The starting design is an antibody Fv directed at a DUF2795 domain-containing protein from Pseudomonadota.

Target sequence: MNDILNRIKQNHREPSEQLSQAQEILRQSIPDEDKYQQIETLAKQAPSYEREQFGDLLSNLVLRSDSNGG

Starting design: VH: QVQLVQSGAEVKKPGASVKVSCKASGYTFTFKVINWVRQAPGQGLEWMGWISSHNGATNYAQKVQGRVTMTADTSTSTAYMDLRSLRSDDTAVYYCARQKVFFGHFGSLSFGVWGQGTTVTVSS VL: DIVMTQTPLSLSVTPGQPASISCKSSQSLLRRNGINLLYWYLQKPGQPPQLLIYEASKRESGVPDRFSGSGSGTDFTLKISRVEAEDVGIYYCMQSRRTPYTFGQGTKVEIK

Co-folded model of the target and the binder:
Amino acid sequence: MNDILNRIKQNHREPSEQLSQAQEILRQSIPDEDKYQQIETLAKQAPSYEREQFGDLLSNLVLRSDSNGG
Amino acid sequence: QVQLVQSGAEVKKPGASVKVSCKASGYTFTFKVINWVRQAPGQGLEWMGWISSHNGATNYAQKVQGRVTMTADTSTSTAYMDLRSLRSDDTAVYYCARQKVFFGHFGSLSFGVWGQGTTVTVSS
Amino acid sequence: DIVMTQTPLSLSVTPGQPASISCKSSQSLLRRNGINLLYWYLQKPGQPPQLLIYEASKRESGVPDRFSGSGSGTDFTLKISRVEAEDVGIYYCMQSRRTPYTFGQGTKVEIK
């Protein structure tokens, strides 16, 4: 019963504590490389089914654009 | 695993617009970065731009700047590429691809999962 | 823009024999942290591209060990130690150092 309820909660996009913290780190005013390292550390502590979501967060730290016309 | 499913083939006349969709299956679409790449018949791959579904930020290749709009709808897990003022040389297969990073390797990115492609033919 | 130049553009290989593809970039792809932002893709007939090699030399999960990548800076090589029938397709190098991300012209590999 609890396993089924937990799976239903996860299917309703309830993030883990670690994923929520990672989303907040993404917004902070610290160097992107430091954000990357902190988010990777959180990924190691998070449920394994969230691993791809952490990868997607990290992708936002390597966005590239033209300085003149992007 | 995660799949990207694109909309069907399109035939258009010069001057028209086309909007290609790219739906992600499985996980939430929040925070994904989607790249668009096209391939003209018998030619190589040409990057068109990226969109972040997190905040809607975009970067467009200069060659298509002004004619392209990329959007994302997180509620349907779908990215869109809208190309306007079509020309015959826009005839191509259009791919969406999920940006992939590598743990422990800050600054590295590539394209991991690709959609199946959408053929857009522009002819009079 | 960073220009990516592949040679050869076409390669016909006897099954079981090696193949080698060169990719040269007009600017260094080496990041200050020591990684090369160079990637190899295979596009099999009728399929989208698939990632084979990341960061010049690392194999993506599920890629056979007959594929290997080498090089640094501006000169890179993809080697296939023994070409098999399922290796037929067009091989592309790609750089992600700067936008626009650019691909080599492609190298068509076929079996003779």

All structures and binding outcomes here are computational estimates, and none has been measured. Binder residues are marked HC (heavy chain) or LC (light chain), and unmarked residues belong to the target. Numbering is sequential along each chain.

The heavy chain lies across the target helix that includes Glu52 to Leu63. HC Lys32 and HC Arg98 form salt bridges with Asp56, while HC Phe31 rests against Gln23, Asp56 and Leu57. In CDR-H3, HC Val101, HC Phe103 and HC Phe106 cover a patch around Tyr36, Leu58 and Val62. The light chain mainly meets Arg64.

## Round 1

Scoring HC tyrosine 27 to threonine with HC serine 52 to glutamine suggests better binding. HC Gln52 keeps the hydrogen bond to Asn60, and its longer side chain also reaches Leu63, which may explain the gain. HC Thr27 gives up only a faint contact with Glu52. This variant becomes the parent sequence.

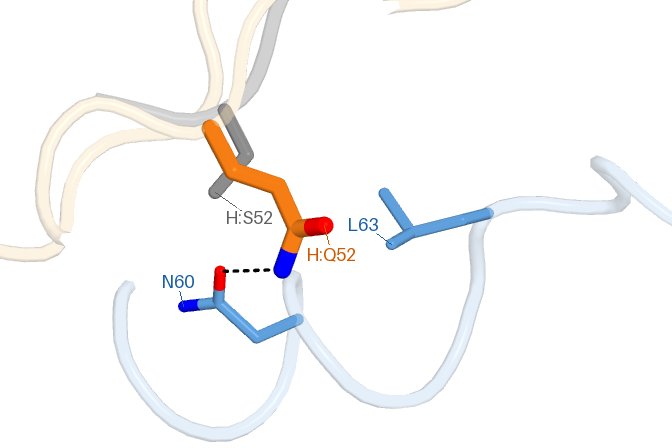
HC serine 52 to glutamine, with the old side chain in gray, the new one in orange, and target Asn60 and Leu63 in blue. In every panel, a dashed line is a polar contact in that particular model; some don't hold up in repeat predictions, and the text doesn't count them.

## Round 2

Introduced together, HC phenylalanine 103 to leucine, HC histidine 105 to asparagine and HC glycine 107 to alanine are a large predicted setback. The HC Phe103 ring spans Glu40, Ala43, Arg51, Phe54, Gly55 and Leu58, whereas leucine retains only Ala43 and Leu58, and the pose shifts. The other two positions just graze the target, so the lost ring is the likeliest cause.

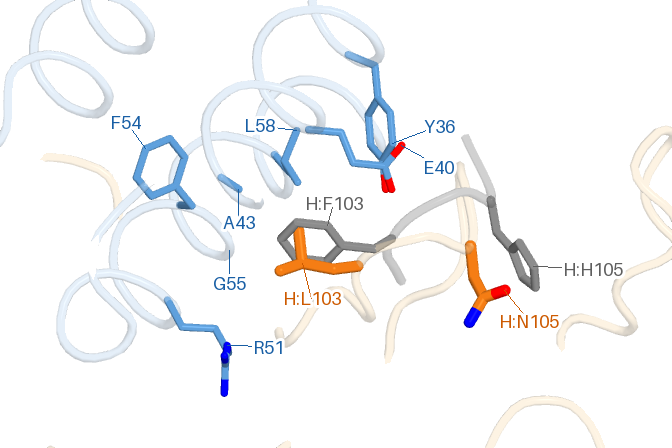
HC phenylalanine 103 to leucine and HC histidine 105 to asparagine, near Tyr36, Glu40, Ala43 and Leu58.

## Round 3

For HC phenylalanine 106 to tryptophan, HC glycine 107 to lysine and LC tyrosine 101 to tryptophan, predicted binding is down. HC Trp106 adds a backbone hydrogen bond to Tyr36 but leaves Asp32, Glu33, Leu61 and Val62, suggesting that the larger ring fits less well. LC Trp101 settles against Leu63, and HC Lys107 finds no new partner.

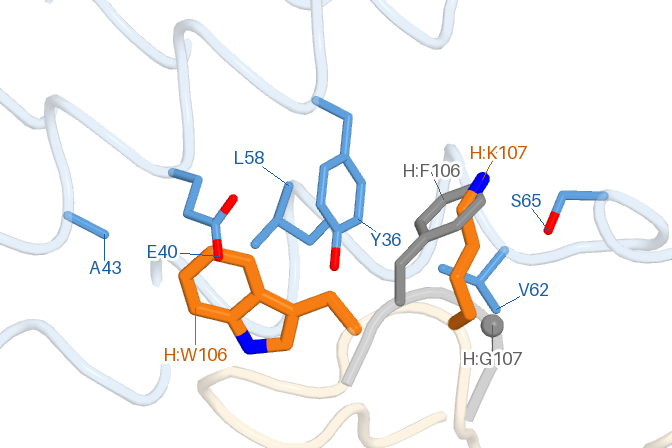
HC phenylalanine 106 to tryptophan and HC glycine 107 to lysine near Tyr36 and Val62, with the old binder overlaid on the new pose.

## Round 4

Scoring HC threonine 27 to arginine, HC phenylalanine 31 to tyrosine and HC histidine 54 to tyrosine predicts better binding. HC Tyr31 preserves the ring packing and adds a hydrogen bond to target Arg27, presumably through its hydroxyl. HC Tyr54 keeps Asn60 and extends to the hydrophobic Leu26. HC Arg27 lies against Arg13 despite their like charges. All three enter the parent sequence.

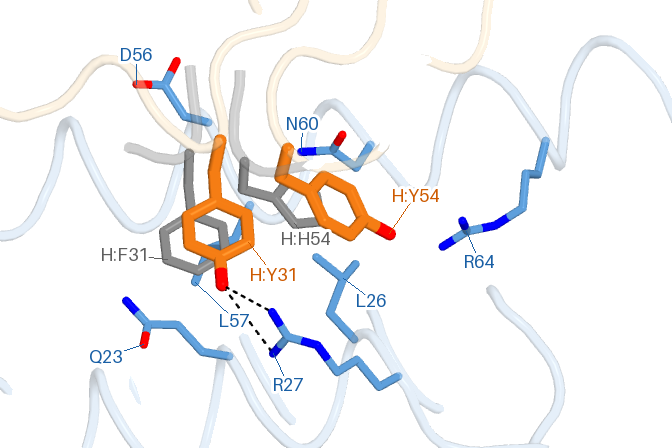
HC phenylalanine 31 to tyrosine and HC histidine 54 to tyrosine, near target Gln23, Leu26, Arg27 and Asn60.

## Round 5

In this binder, HC glycine 104 to aspartate, HC histidine 105 to aspartate and HC phenylalanine 106 to histidine are a modelled setback. All three positions disengage and the pose shifts. The backbone bond from HC Gly104 to Glu40 goes, as does ring packing against Asp32, Glu33 and Tyr36. This acidic surface may repel the added carboxylates.

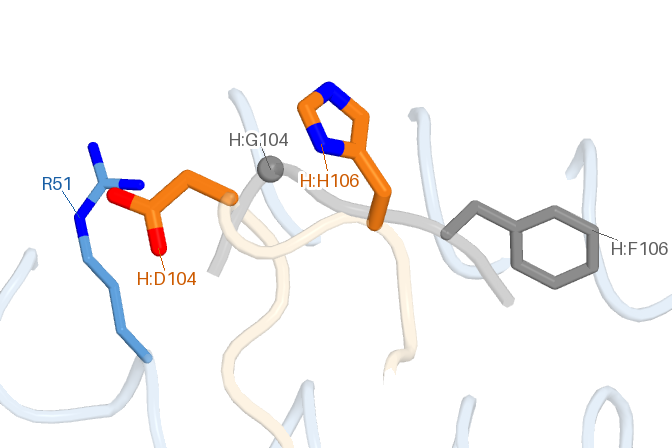
HC phenylalanine 106 to histidine and HC glycine 104 to aspartate, shown with Arg51 and the old binder overlaid on the new pose.

## Round 6

For HC tyrosine 31 to glutamate, HC tyrosine 54 to arginine and HC glycine 107 to glutamine, computed binding is sharply down. No reliable complex emerges, so the new contacts are unknown. Replacing both rings beside Leu26 with charged groups plausibly costs hydrophobic packing.

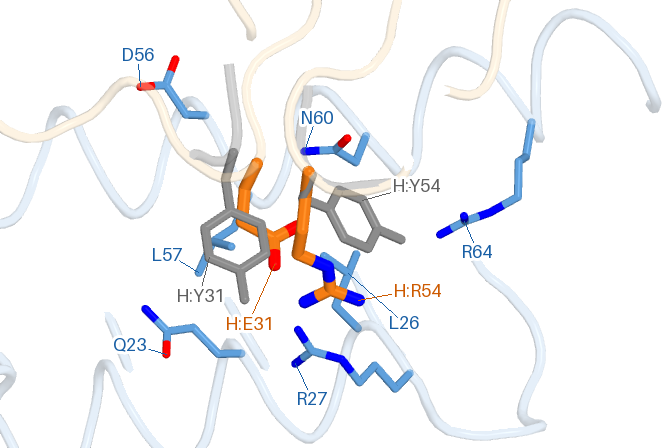
HC tyrosine 31 to glutamate and HC tyrosine 54 to arginine, overlaid on the parent pose near Leu26, Asp56 and Asn60.

## Round 7

Scoring HC lysine 32 to arginine, HC valine 33 to histidine and HC glutamine 99 to glutamate predicts much poorer binding. The variant cannot be placed with confidence. In the parent sequence, HC Lys32 pairs with Asp56, HC Val33 fits against Ser59, Asn60 and Leu63, and HC Gln99 bonds to the Ser59 backbone. Histidine may crowd the helix, and glutamate lacks glutamine's hydrogen bond donor.

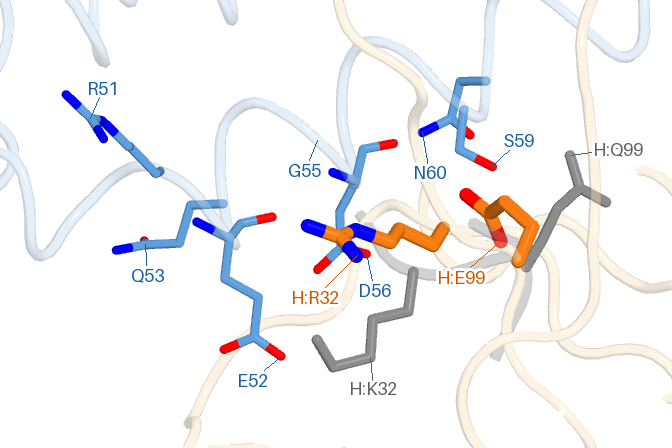
HC lysine 32 to arginine and HC glutamine 99 to glutamate, overlaid on the parent pose near Glu52, Asp56 and Ser59.

## Round 8

Introduced together, HC arginine 27 to aspartate, HC phenylalanine 102 to alanine and HC serine 108 to threonine are a predicted setback. They lose, respectively, packing against Arg13, a backbone bond to Tyr36 and a light touch on Val62. Their individual costs cannot be separated.

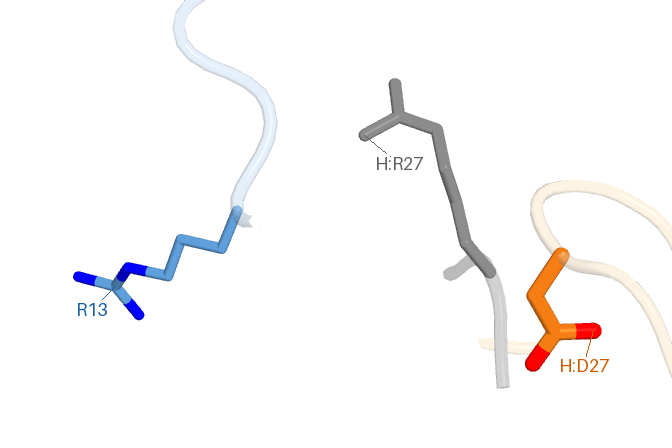
HC arginine 27 to aspartate, shown with Arg13.

## Round 9

For HC lysine 32 to arginine, HC tyrosine 54 to leucine and LC arginine 98 to alanine, expected binding is essentially flat. HC Arg32 preserves the Asp56 salt bridge, making it an unlikely sole cause of the round 7 result. HC Leu54 loses Leu26, LC Ala98 loses Gly70, and HC Tyr31 no longer bonds to target Arg27. The contacts do not explain why this costs so little. The parent sequence stays.

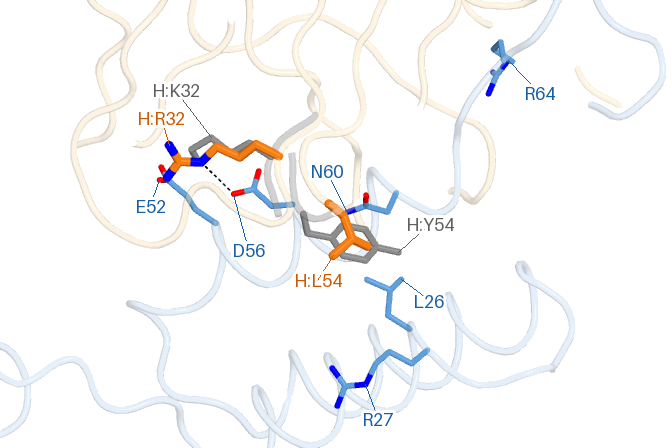
HC lysine 32 to arginine and HC tyrosine 54 to leucine, near Leu26, Asp56 and Asn60.

## Round 10

Scoring HC tyrosine 31 to aspartate with HC phenylalanine 103 to valine predicts far poorer binding. There is no dependable pose to inspect. Probably the short replacements cannot cover what the rings did: Gln23, Leu26 and Leu57 at one site, and Glu40, Ala43 and Leu58 at the other.

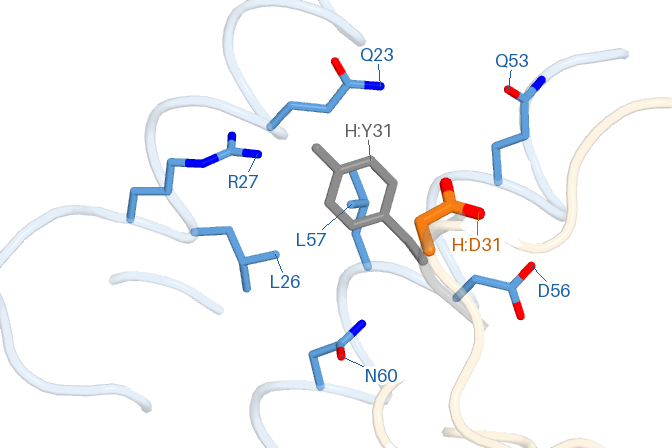
HC tyrosine 31 to aspartate, overlaid on the parent pose near Gln23, Leu26, Asp56 and Leu57.

## Round 11

In this binder, HC arginine 27 to tyrosine, HC threonine 28 to aspartate and HC lysine 32 to tyrosine are a large modelled setback. The original residues meet Arg13, Gln53 and Asp56, respectively. The variant's placement is too uncertain for contacts to explain the drop.

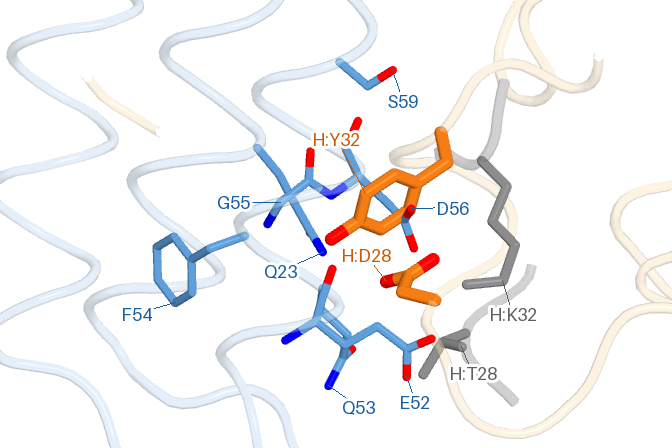
HC threonine 28 to aspartate and HC lysine 32 to tyrosine, overlaid on the parent pose near Glu52, Gln53 and Asp56.

## Round 12

For HC tyrosine 31 to leucine, HC histidine 105 to methionine and LC arginine 98 to histidine, predicted binding is steeply down, with no trustworthy pose. HC His105 only brushes Tyr36 and Glu40, and the contact between LC Arg98 and Gly70 looks dispensable in round 9. Suspicion therefore falls on HC position 31, where hydrophobicity without a ring may be insufficient.

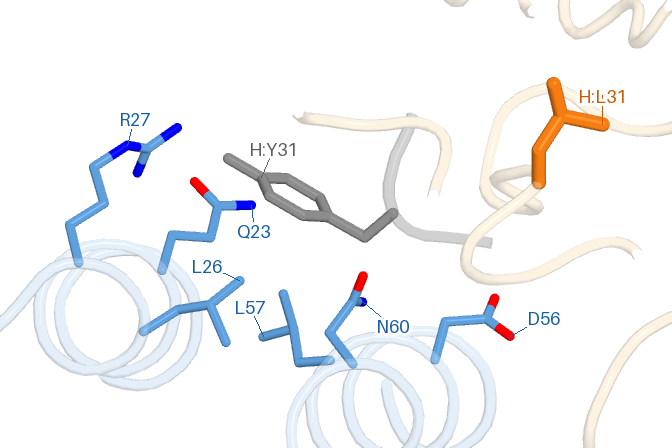
HC tyrosine 31 to leucine, overlaid on the parent pose near Gln23, Leu26 and Leu57.

## Round 13

Scoring HC arginine 27 to tyrosine with HC threonine 28 to aspartate predicts poorer binding. HC Tyr27 trades Arg13 for Glu52 and Gln53, HC Asp28 lets go of Gln53, and HC Phe102 loses its backbone bond to Tyr36. Round 11 differs only by HC Tyr32, which thus accounts for the further drop there, perhaps through its bulk.

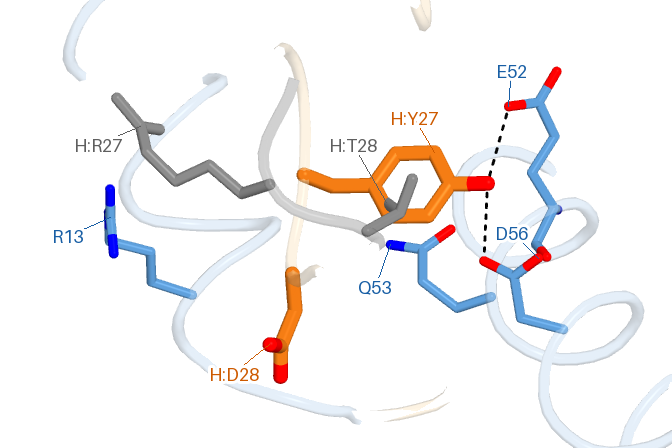
HC arginine 27 to tyrosine and HC threonine 28 to aspartate, near Arg13, Glu52 and Gln53.

## Round 14

Introduced together, HC lysine 32 to leucine, HC glutamine 99 to methionine and HC valine 101 to phenylalanine are a predicted improvement. HC Leu32 gives up the Asp56 salt bridge, and HC Met99 exchanges a hydrogen bond for packing against Ser59 and Leu63. HC Phe101 keeps Gly55 and Leu58, leaves Ser59, and reaches Tyr36 and Val62. Broader hydrophobic contact appears to outweigh the polar losses. All three join the parent sequence.

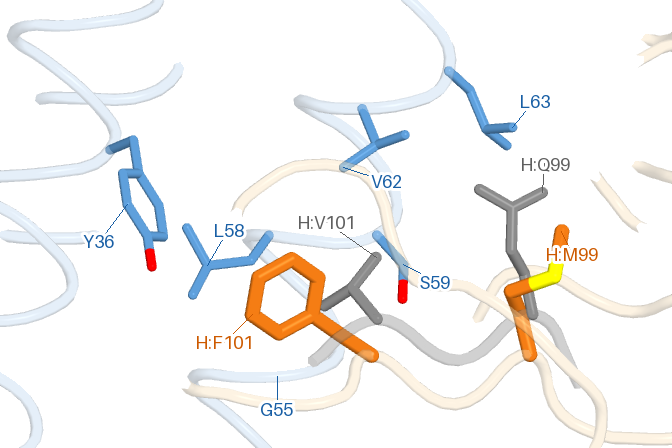
HC valine 101 to phenylalanine and HC glutamine 99 to methionine, near Tyr36, Leu58, Ser59, Val62 and Leu63.

## Round 15

For HC arginine 27 to tyrosine, HC valine 33 to isoleucine and HC phenylalanine 101 to valine, computed binding is sharply down. HC Val101 retains only Gly55, and HC Tyr27 merely grazes Arg13 where arginine rested on it and His12. HC Ile33 adds Ser59. The result supports a role for the HC Phe101 ring without isolating it.

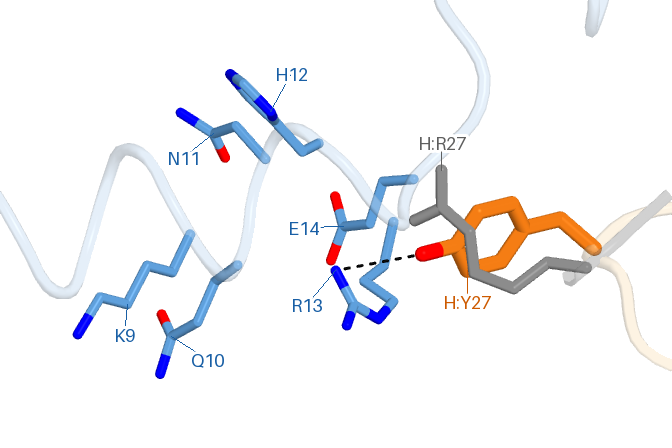
HC arginine 27 to tyrosine, near His12 and Arg13.

## What the predictions favor

The best design comes from round 14 and also carries the substitutions retained from rounds 1 and 4. It has a confidently modelled interface and is predicted to bind far better than the start.

Final design: VH: QVQLVQSGAEVKKPGASVKVSCKASGRTFTYLVINWVRQAPGQGLEWMGWIQSYNGATNYAQKVQGRVTMTADTSTSTAYMDLRSLRSDDTAVYYCARMKFFFGHFGSLSFGVWGQGTTVTVSS VL: DIVMTQTPLSLSVTPGQPASISCKSSQSLLRRNGINLLYWYLQKPGQPPQLLIYEASKRESGVPDRFSGSGSGTDFTLKISRVEAEDVGIYYCMQSRRTPYTFGQGTKVEIK

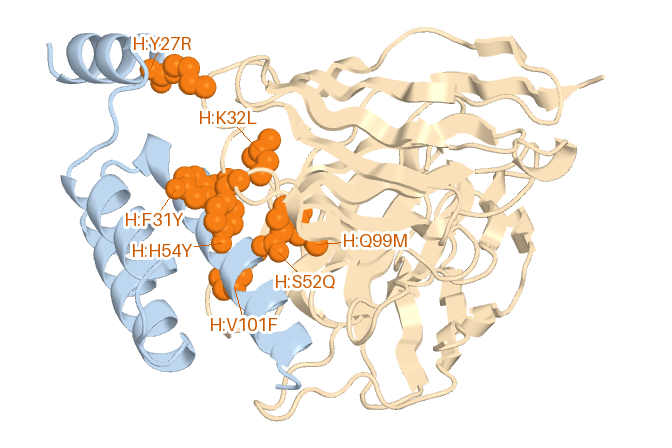
The final complex, with the target in pale blue, the binder in pale orange, and side chains that differ from the start as orange spheres.

Because substitutions come in groups, preferences at single positions are inferences. The predictions favor broad aromatic packing on the target's helices: tyrosine at HC 31 against Gln23, Leu26 and Leu57, and phenylalanines at HC 101, 103 and 106 over Tyr36, Gly55, Leu58 and Val62. Around Asn60 and Leu63, they favor compact HC Val33, flexible nonpolar HC Met99 and hydrogen-bonding HC Gln52. HC Arg98, never varied, pairs with Glu52 and Asp56, while HC Arg27 and the apparently more replaceable HC Tyr54 add packing.

The salt bridge from HC 32 appears optional, although tyrosine there is disfavored. The predictions also argue against removing the rings at HC 31, 101 or 103, enlarging the ring at HC 106, and adding carboxylates near the target's acidic residues. Every variant that replaces HC Gly107 fares worse too, though always alongside other plausible causes.